# Fitting an antibody to the helices and loops of a BON domain

How does an antibody grip a surface that is part oily and part polar? This site, on a BON domain-containing protein from Burkholderiaceae, mixes hydrophobic side chains with hydroxyls, positive charges and exposed backbone. Covering it displaces water, so polar groups that become buried need new partners.

Target sequence: MAGAHAQMAGSDAEPTTAVSGTADKKALKAANRKFQKTVMRSLSQTRGLDASNILVVARGAVVTLAGSVPKAEQVELAVSTARAVSGVSEVRNDLTIRPEGL

Starting antibody Fv: VH: QVQLQQSGPRLVRPSQTLSLTCAISGDSITRIGAEWSWIRQSPSRGLEWLGRTSYQSRWQNDYAVSVKSRITVNPDTSRNQFTLQLNSVTPEDTALYYCARTLKPTSSSSTNATHYWGQGTLVTVSS VL: QSALTQPASVSGSPGQSITISCTGTSSNIGFGFPVNWYQQHPDKAPKVLLYEGSKRASGVSSRFSGSKSGNTASLTISGLQAEDQADYHCSSSTIGGTVVFGGGTKLTVL

Modelled complex:
């Protein structure tokens, strides 16, 4: 029903558009950072996974795991752990293996 | 077929602990990808997710902010069940309580997620 | 309030199509999390209809479909039947790792 926008409500159309666009981008960045922390918390709580060198990047519900883990079996564990986080729709694996002491 | 059977008291006095049990048949509480949740429903608040427990190499819990200080969800692997404990209840905790399972796939070829709900337990918090 | 917003009620006649909306914020639906839809008949537990946005649960008729745009998800019921009269709820994950529900919509079939 509501197709009636807005129309020309304000005398200055541009300020509303610019402010909205900037606020949306800032809100999205803040939301992505918070979700990254949520995913990182799950990784850090997972037994058998050394998450100290994992970087989590979220673009909405799509999560990328970057950085490194010390053992090959931890790659699959990190991916499965991130996939299990509520709301994650896709996990992109960009992890490398970097044995401890190297 | 997964079935969730709830049990527990229907009347709890203010300041006491509300305890409910959800027994699982047709699935294991340690099933990877499963989330075992408690949800409540009241006329004033509708459906409200309270928290969950899940097994991923170890037991992990997540709780709604509104009840986080008072809630515990405990798995019991020997009886294949999980419990809700909600401390320090008030009349505002009066509701119909449900347990539920959500299954999240663990691989790209995994099965579709499904939700199963218990039958519901009406709990009244009153003197 | 972090709850998802649904209309309190919707009505339609048999054979018609209806749509129930579920509007959230950039912290849940607008972030990109999929929406689940549940059907609840009186005195019964909710039953999942759609999960992960638009996937139908086993045994759910293709008359039920879901879509999402921006902060709003929609449940569409085509070919309305008397047994579709029920309460309908939506839910979404949040960026904080919790789950939120809508307030529910009572569907009346005239």
């Amino acid at each position: 029903m509501a197709g009636a926008h807005a129309q020309m409500a304000g005398s200055d159309a541009e300020p509303t558009t610019a402010v909205s666009g900037t606020a949306d981008k800032k809100a999205l960045k803040a939301a992505n950072r918070k979700f990254q922390k949520t995913v990182m918390r799950s990784l850090s709580q997972t037994r058998g996974l050394d998450a100290s060198n994992i970087l989590v990047v979220a673009r909405g519900a799509v999560v990328t795991l970057a950085g490194s883990v010390p053992k090959a079996e931890q790659v699959e564990l990190a991916v499965s752990t991130a996939r299990a986080v509520s709301g994650v729709s896709e996990v992109r694996n960009d992890l490398t293996i970097r044995p401890e002491g190297l | 077929q997964v079935q969730l059977q709830q049990s527990g008291p229907r009347l709890v006095r203010p300041s006491q602990t509300l305890s409910l049990t959800c027994a699982i048949s047709g699935d294991s509480i340690t099933r990877i990808g499963a989330e075992w949740s408690w949800i409540r429903q009241s006329p004033s608040r509708g459906l409200e997710w309270l928290g969950r427990t899940s097994y991923q190499s170890r037991w992990q819990n997540d709780y709604a902010v509104s009840v986080k200080s008072r809630i515990t969800v405990n798995p019991d692997t020997s009886r294949n069940q999980f419990t809700l404990q909600l401390n320090s209840v008030t009349p505002e905790d009066t509701a119909l309580y449900y347990c539920a399972r959500t299954l999240k796939p663990t691989s790209s070829s995994s099965t579709n997620a499904t939700h199963y709900w218990g039958q519901g337990t009406l709990v009244t918090v009153s003197s | 309030q972090s709850a998802l917003t649904q209309p309190a009620s919707v009505s339609g006649s048999p054979g018609q199509s209806i749509t129930i909306s579920c509007t959230g914020t950039s912290s849940n639906i607008g972030f990109g999390f999929p929406v689940n839809w549940y059907q609840q008949h009186p005195d019964k537990a909710p039953k999942v209809l759609l999960y992960e946005g638009s996937k139908r649960a086993s045994g759910v008729s293709s008359r039920f479909s879901g879509s999402k745009s921006g902060n709003t998800a929609s449940l569409t019921i085509s070919g309305l039947q008397a047994e579709d009269q029920a309460d309908y709820h939506c839910s979404s994950s949040t960026i904080g790792g919790t789950v939120v529900f809508g307030g529910g919509t009572k569907l009346t079939v005239l």

Every structure and binding verdict here is a computed prediction, not a measurement. Antibody residues carry the prefix VH or VL and are numbered sequentially along each chain; residues without a prefix belong to the target. Each round makes its swaps on the current lead, initially the starting design, and they carry forward only if they improve on it.

## The heavy-chain loops and CDR-L1

Round 1. VH S57 hydrogen-bonds to the backbone of R47, while VH K104 rests against R83 and bonds to the backbone of V85 and V88. Does VH S57→Y/VH K104→W favour binding or disfavour it?

Prediction: Disfavours it. The pose shifts, the tyrosine settles against L77 and S80, and the tryptophan finds no lasting partner. VH Q56 and VH R58 also lose hydrogen bonds. An indole probably cannot replace lysine's ammonium group as a donor to backbone carbonyls.

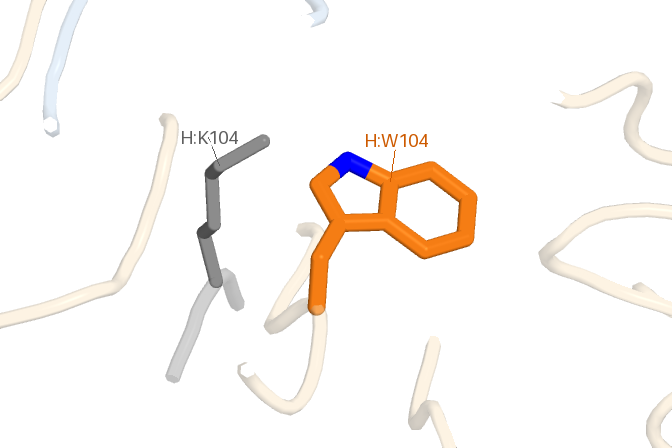
VH K104→W is shown with the old binder laid onto the new pose and no target residue near enough to draw; close-ups colour old side chains gray, new ones orange and target residues blue. These views use one predicted model apiece and draw its polar contacts as dashes; some don't hold up in repeat predictions, and the text doesn't count them.

Round 2. VL F31 lies against A31, N32, F35 and G60, and VL S93 hydrogen-bonds to S86. How does VL F31→S/VL S93→T bind compared with the current lead?

Prediction: More weakly. In a shifted pose, the new serine makes a backbone-to-backbone bond with A61, and the threonine touches G87 without bonding to S86. The lost aromatic surface is a likely cost.

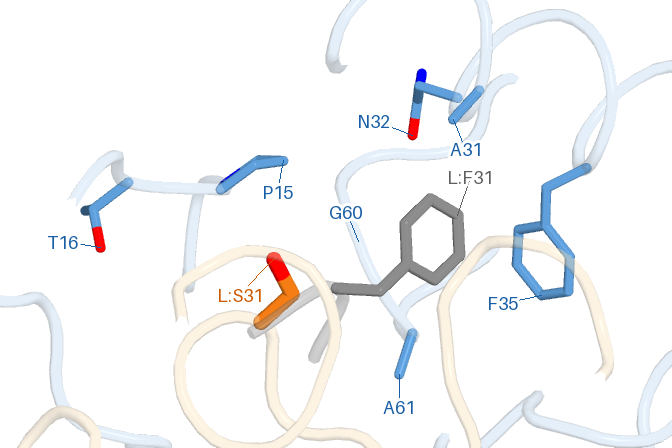
VL F31→S is shown with target residues including A31, N32, F35, G60 and A61.

Round 3. In CDR-L1, VL S26 only grazes A31, while VL F31 covers A31, N32, F35 and G60. Is VL S26→Y/VL F31→Y a gain, a loss or neutral for binding?

Prediction: A gain, and both swaps enter the current lead. VL Y26 reaches A27 and L28. VL Y31 keeps the ring's packing and adds hydrogen bonds to N32 and the G60 backbone. Tyrosine seems suited to a hydrophobic patch with a polar rim, though either swap could supply the benefit.

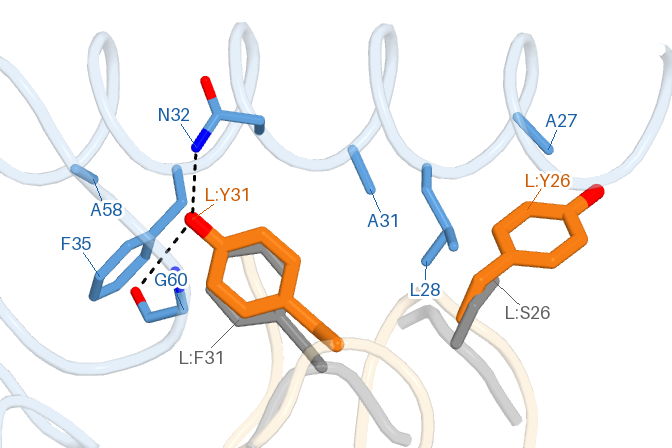
VL S26→Y/VL F31→Y is shown with A27, L28, A31, N32, F35 and G60.

Round 4. VH K104 lies along R83 and A84 and bonds to the V85 and V88 backbone. VL S93 bonds to S86 and the G87 backbone. Is VH K104→Q/VL S93→Y an improvement or a regression in binding?

Prediction: A regression. The glutamine touches A84 and bonds to S86, and the tyrosine leans on S86 and G87. These contacts apparently fail to repay the bonds lost along this loop's backbone.

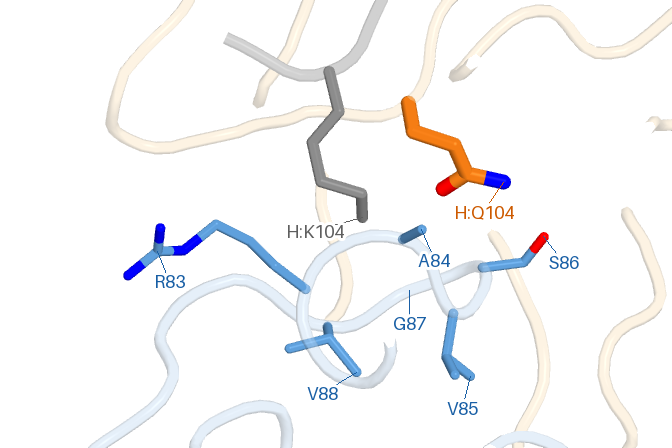
VH K104→Q is shown beside the target stretch from R83 to V88.

Round 5. VH R58 rests on Q45 and bonds to its backbone, and VL F33 sits against F35 and G87. Is the effect of VH R58→Q/VL F33→T on affinity enhancing, neutral or detrimental?

Prediction: Detrimental. The glutamine bonds to the backbone of Q45 and R47, while the threonine keeps G87 but loses F35. Since the glutamine remains well engaged, the missing contact between aromatic rings is the likelier cause.

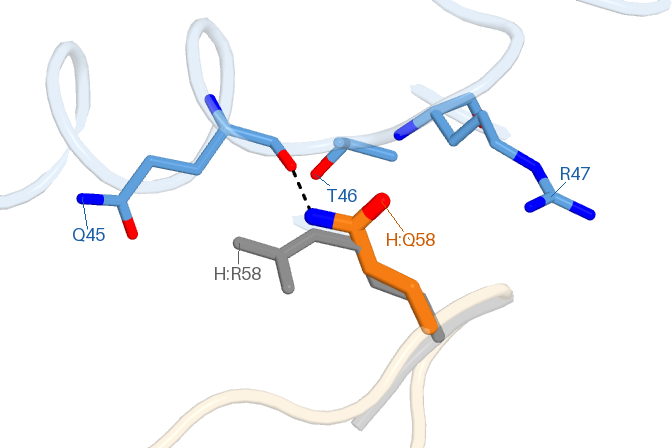
VH R58→Q is shown with Q45, T46 and R47.

## Around target F35 and the S86 loop

Round 6. VL Y31 covers the F35 patch and bonds to N32 and G60, while VL S93 bonds to S86 and G87. Does VL Y31→V/VL S93→Q favour binding or disfavour it?

Prediction: Strongly disfavours it. No reliable pose emerges, so the new contacts are unknown. Valine is presumably too short to span the patch, and glutamine may crowd the loop.

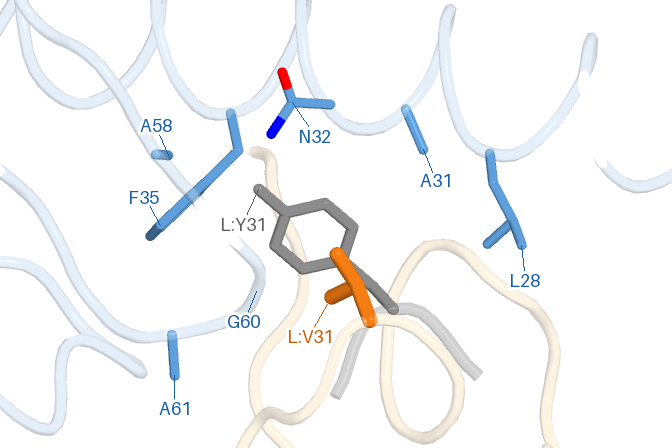
VL Y31→V is laid onto the earlier pose, with L28, A31, N32, F35 and G60.

Round 7. VL Y31 shares A31 and F35 with VL I95, which also touches K34 and bonds through its backbone to T38. How does VL Y31→R/VL I95→V bind relative to the current lead?

Prediction: Far more weakly. The antibody cannot be placed with confidence. Putting a charge on this patch while trimming a neighbouring hydrophobic side chain may undo the light chain's hold on the helix.

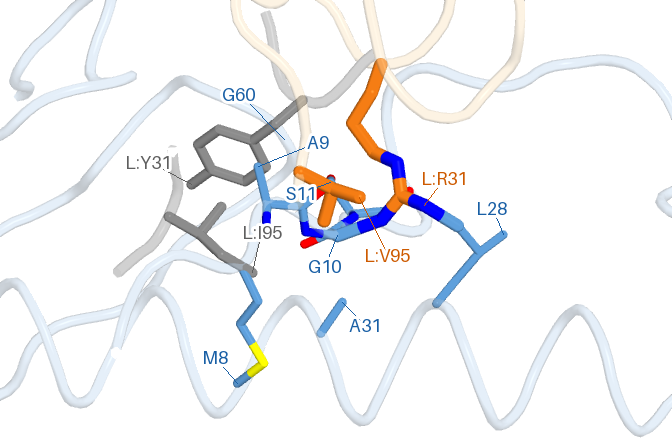
VL Y31→R/VL I95→V is shown with M8, A9, G10, S11, L28, A31 and G60.

Round 8. VH R52 hydrogen-bonds to S86, and VL G97 just brushes T38 and S86. Does VH R52→D/VL G97→Y count as a gain, a loss or neutral for binding?

Prediction: A large loss, with no trustworthy pose to explain it. Aspartate lacks arginine's reach and donor groups, and a tyrosine may not fit where glycine sits.

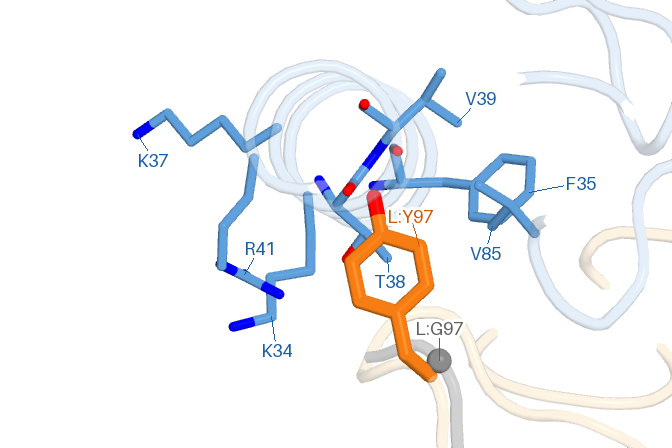
VL G97→Y is laid onto the earlier pose, near K34, F35, T38, R41 and V85.

Round 9. VH K104 bonds to the V85 and V88 backbone, and VL Y26 rests on A27 and L28. For binding, is VH K104→E/VL Y26→E an improvement or a regression?

Prediction: A severe regression, and the complex has no dependable geometry. Although the site carries positive charges, the lysine's bonding partners are backbone oxygens, which glutamate would be expected to repel. The other glutamate removes an aromatic surface.

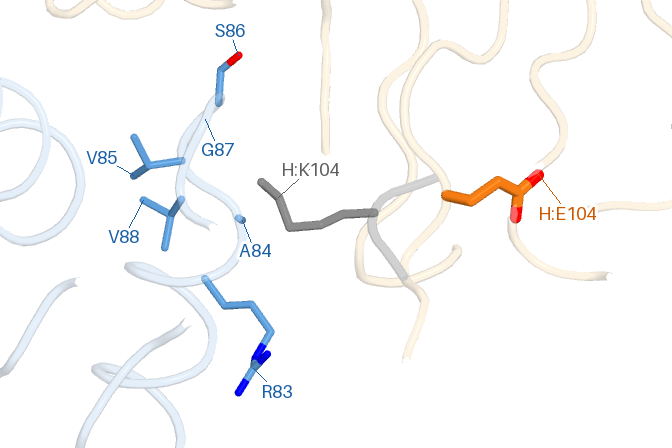
VH K104→E is laid onto the earlier pose, beside R83 through V88.

Round 10. VL F33 contacts F35 and G87, and VL S93 bonds to S86 and G87. Is VL F33→P/VL S93→Y enhancing, neutral or detrimental to affinity?

Prediction: Detrimental. The proline hardly reaches A61 and G87, and the tyrosine lies against the loop without bonding to it. The pose shifts, and VL Y31 loses its bond to N32. As in round 5, losing the ring beside F35 plausibly contributes.

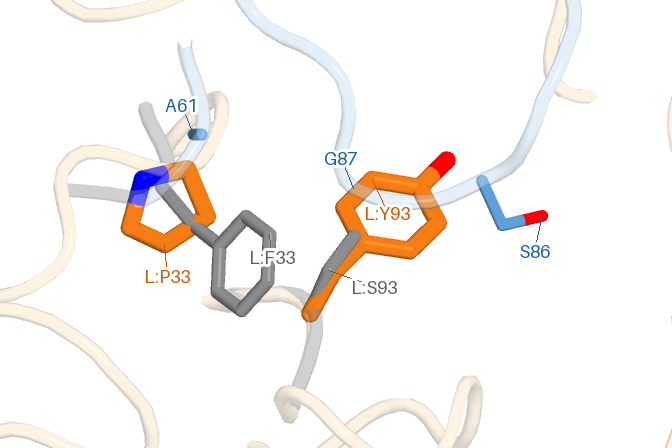
VL F33→P/VL S93→Y is shown with A61, S86 and G87, the old binder laid onto the new pose.

Round 11. VH H115 has no stable target contact, while VL Y31 offers its hydroxyl to N32 and G60. Does VH H115→Y/VL Y31→F favour binding or disfavour it?

Prediction: Disfavours it. The phenylalanine preserves the packing but forfeits the hydrogen bonds, and VH Y115 stays out of contact. This points to the hydroxyl, although an indirect effect of the heavy-chain swap remains possible.

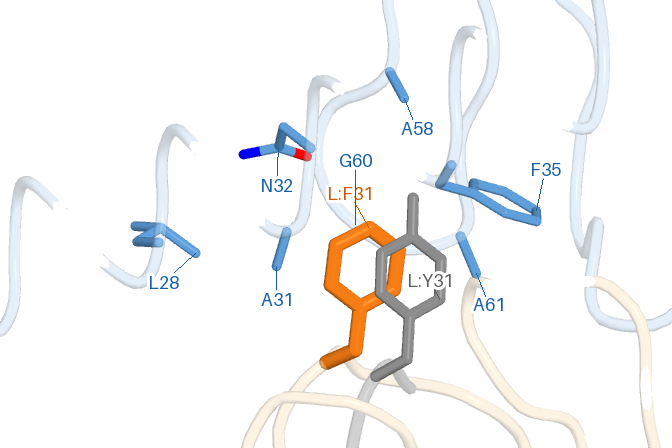
VL Y31→F is shown with L28, A31, N32, F35 and G60.

Round 12. VL Y31 and VL F33 both press on F35, the former also reaching G60 and the latter G87. How does VL Y31→K/VL F33→Q bind compared with the current lead?

Prediction: Much more weakly, with no convincing bound arrangement. Flexible polar side chains are probably poor substitutes for flat rings around F35, since they cost more to immobilise and to strip of water.

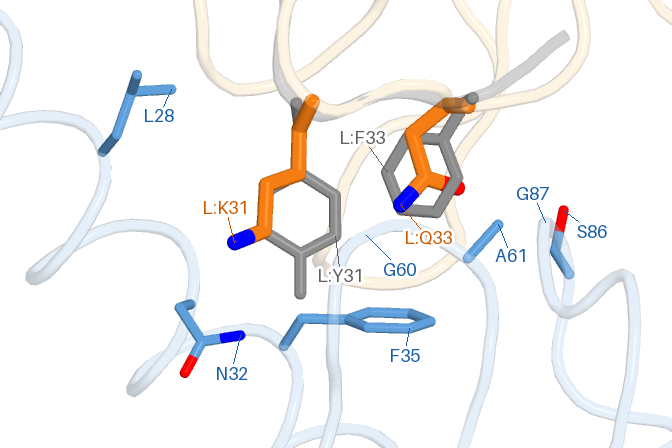
VL Y31→K/VL F33→Q is laid onto the earlier pose, with N32, F35, G60, A61 and G87.

## CDR-H2 and the light-chain loops

Round 13. Neither VH S54 in CDR-H2 nor VH T102 in CDR-H3 touches the target consistently. Is VH S54→R/VH T102→D a gain, a loss or neutral for binding?

Prediction: A gain, and the current lead takes both swaps. VH R54 hydrogen-bonds to S42, and VH Q60 now nestles against that residue too. Arginine's length probably bridges a gap that serine cannot. VH D102 makes no steady contact, so any contribution from it is unexplained.

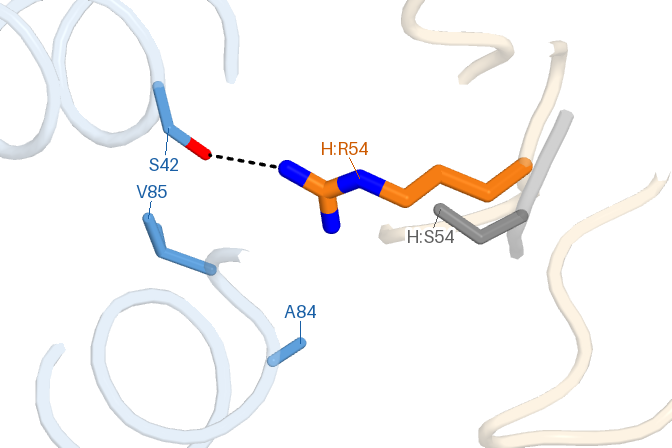
VH S54→R is shown with S42, A84 and V85.

Round 14. VH Q56 rests on T81, and VL Y31 spans L28 and the F35 patch while bonding to N32 and G60. Does VH Q56→H/VL Y31→F bring an improvement or a regression in binding?

Prediction: A large regression. The histidine gains hydrogen bonds to S80 and T81, but the phenylalanine gives up tyrosine's bonds and its L28 contact, and VH Q60 leaves S42. The losses seem to outweigh the additions, though the histidine may carry its own cost.

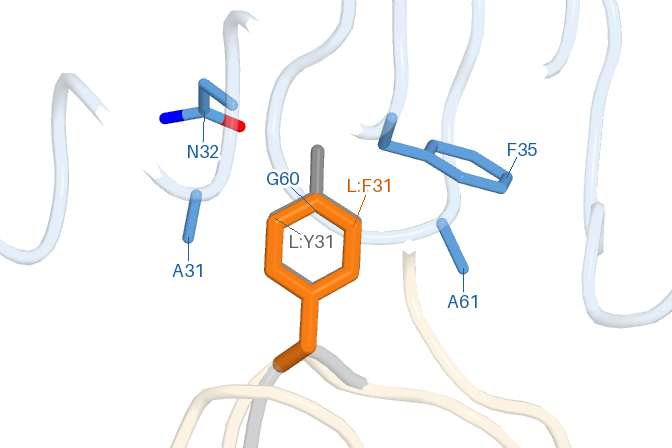
VL Y31→F is shown with A31, N32, F35, G60 and A61, the old binder laid onto the new pose.

Round 15. VL Y31 bonds to N32 and G60, and VL S93 to S86. Is the effect of VL Y31→F/VL S93→L on affinity enhancing, neutral or detrimental?

Prediction: Highly detrimental. Both replacements touch the target, but neither side chain can hydrogen-bond. The pose shifts, breaking heavy-chain contacts with S42, Q45 and T81. The hydroxyls may therefore help to align the whole Fv.

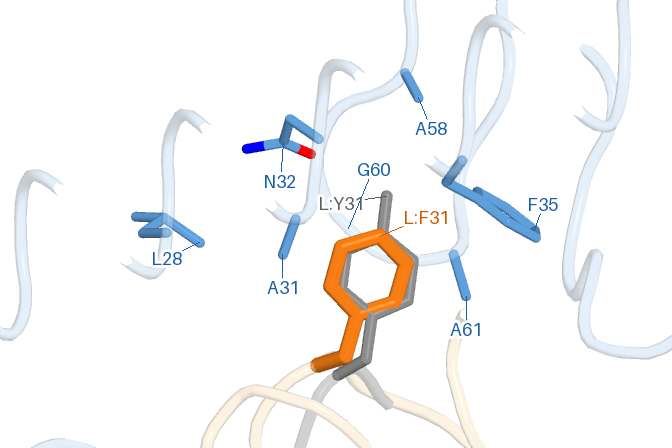
VL Y31→F is shown among L28, A31, N32, F35, A58 and G60.

Round 16. VL Y26 touches A27, and VL I95 fits against A31, K34 and F35. Does VL Y26→N/VL I95→L favour binding or disfavour it?

Prediction: Disfavours it. The asparagine only skims A31. The leucine keeps A31, K34 and the backbone bond to T38 but misses F35, which suggests that branching matters here as well as hydrophobicity.

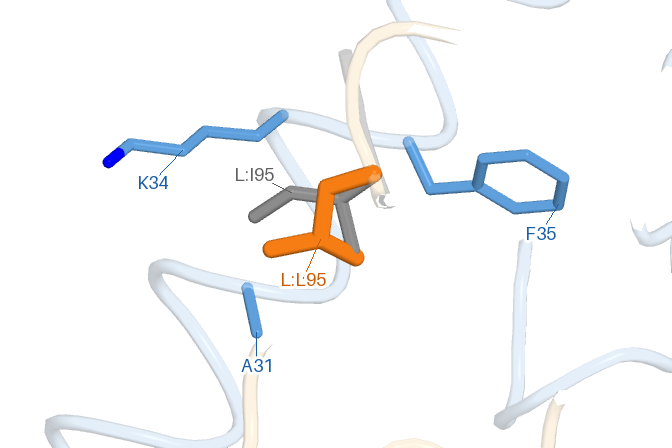
VL I95→L is shown with A31, K34 and F35.

Round 17. VH R58 lies on Q45 and bonds to its backbone, close to the similarly charged R47. VL V99 has no regular target contact. How does VH R58→P/VL V99→T bind relative to the current lead?

Prediction: More tightly, and both swaps are kept. The proline only brushes R47, and the threonine S86. Hydrogen bonds appear elsewhere, from VH R52 to S86, from VH R54 to the A84 backbone, and between the backbones of VH S57 and R47. Relieving charge repulsion or stiffening CDR-H2 may seat the loop better, though the threonine could also contribute.

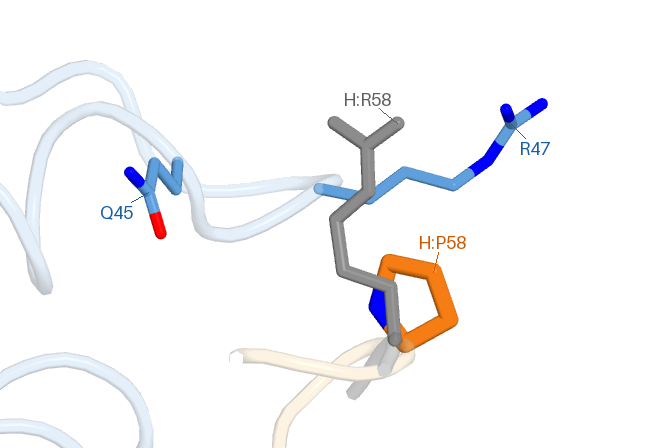
VH R58→P is shown with Q45 and R47.

Round 18. VL Y31 bonds to N32 and G60, and VL S93 to S86 and the G87 backbone. Is VL Y31→F/VL S93→W a gain, a loss or neutral for binding?

Prediction: A large loss. The phenylalanine covers the F35 patch and the tryptophan lies on S86 and G87, both without hydrogen bonds. VH E35 picks up a bond to S86 and VH D62 forms a salt bridge with R41, but these apparently cannot compensate.

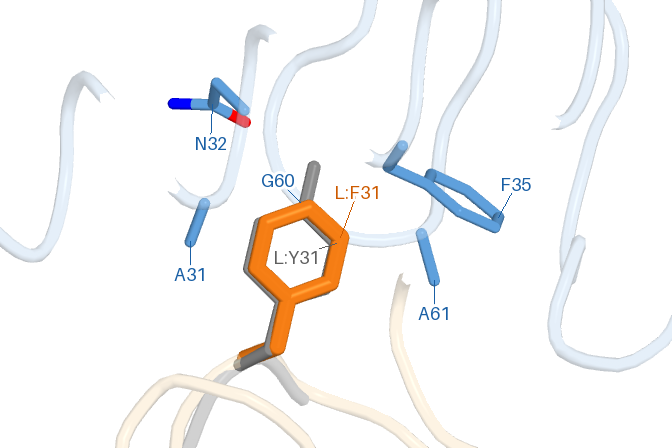
VL Y31→F is shown beside A31, N32, F35, G60 and A61, the old binder laid onto the new pose.

## The whole interface

The best design comes from round 17 and is predicted to bind far better than the start. It carries VL S26→Y/VL F31→Y, VH S54→R/VH T102→D and VH R58→P/VL V99→T.

Final sequence: VH: QVQLQQSGPRLVRPSQTLSLTCAISGDSITRIGAEWSWIRQSPSRGLEWLGRTRYQSPWQNDYAVSVKSRITVNPDTSRNQFTLQLNSVTPEDTALYYCARDLKPTSSSSTNATHYWGQGTLVTVSS VL: QSALTQPASVSGSPGQSITISCTGTYSNIGYGFPVNWYQQHPDKAPKVLLYEGSKRASGVSSRFSGSKSGNTASLTISGLQAEDQADYHCSSSTIGGTTVFGGGTKLTVL

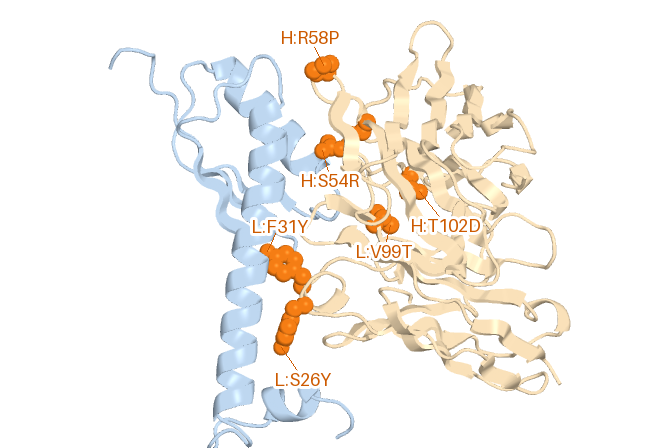
The final complex is shown with the target pale blue, the binder pale orange and the side chains that differ from the start as orange spheres.

What does this target want from a binder? Because the swaps come in pairs, preferences at single positions are inferences. Around F35, the predictions favour rings and closely fitted hydrophobic groups: VL F33, VL I95 and especially VL Y31, whose hydroxyl reaches N32 and G60. VL Y26 extends this surface to D24 and A27.

From R83 to V88, they favour well-placed hydrogen-bond donors. VH K104 serves the backbone carbonyls, while VH R52 and the small VL S93 meet S86. Elsewhere in CDR-H2, long polar side chains suit the surface, with VH R54 and VH Q60 at S42 and VH Q56 at T81, while the uncharged VH P58 sits near R47.

The predictions disfavour designs that strip the CDR-L1 rings, remove the VL Y31 hydroxyl, enlarge VL S93 or replace VH K104, even when new contacts appear elsewhere.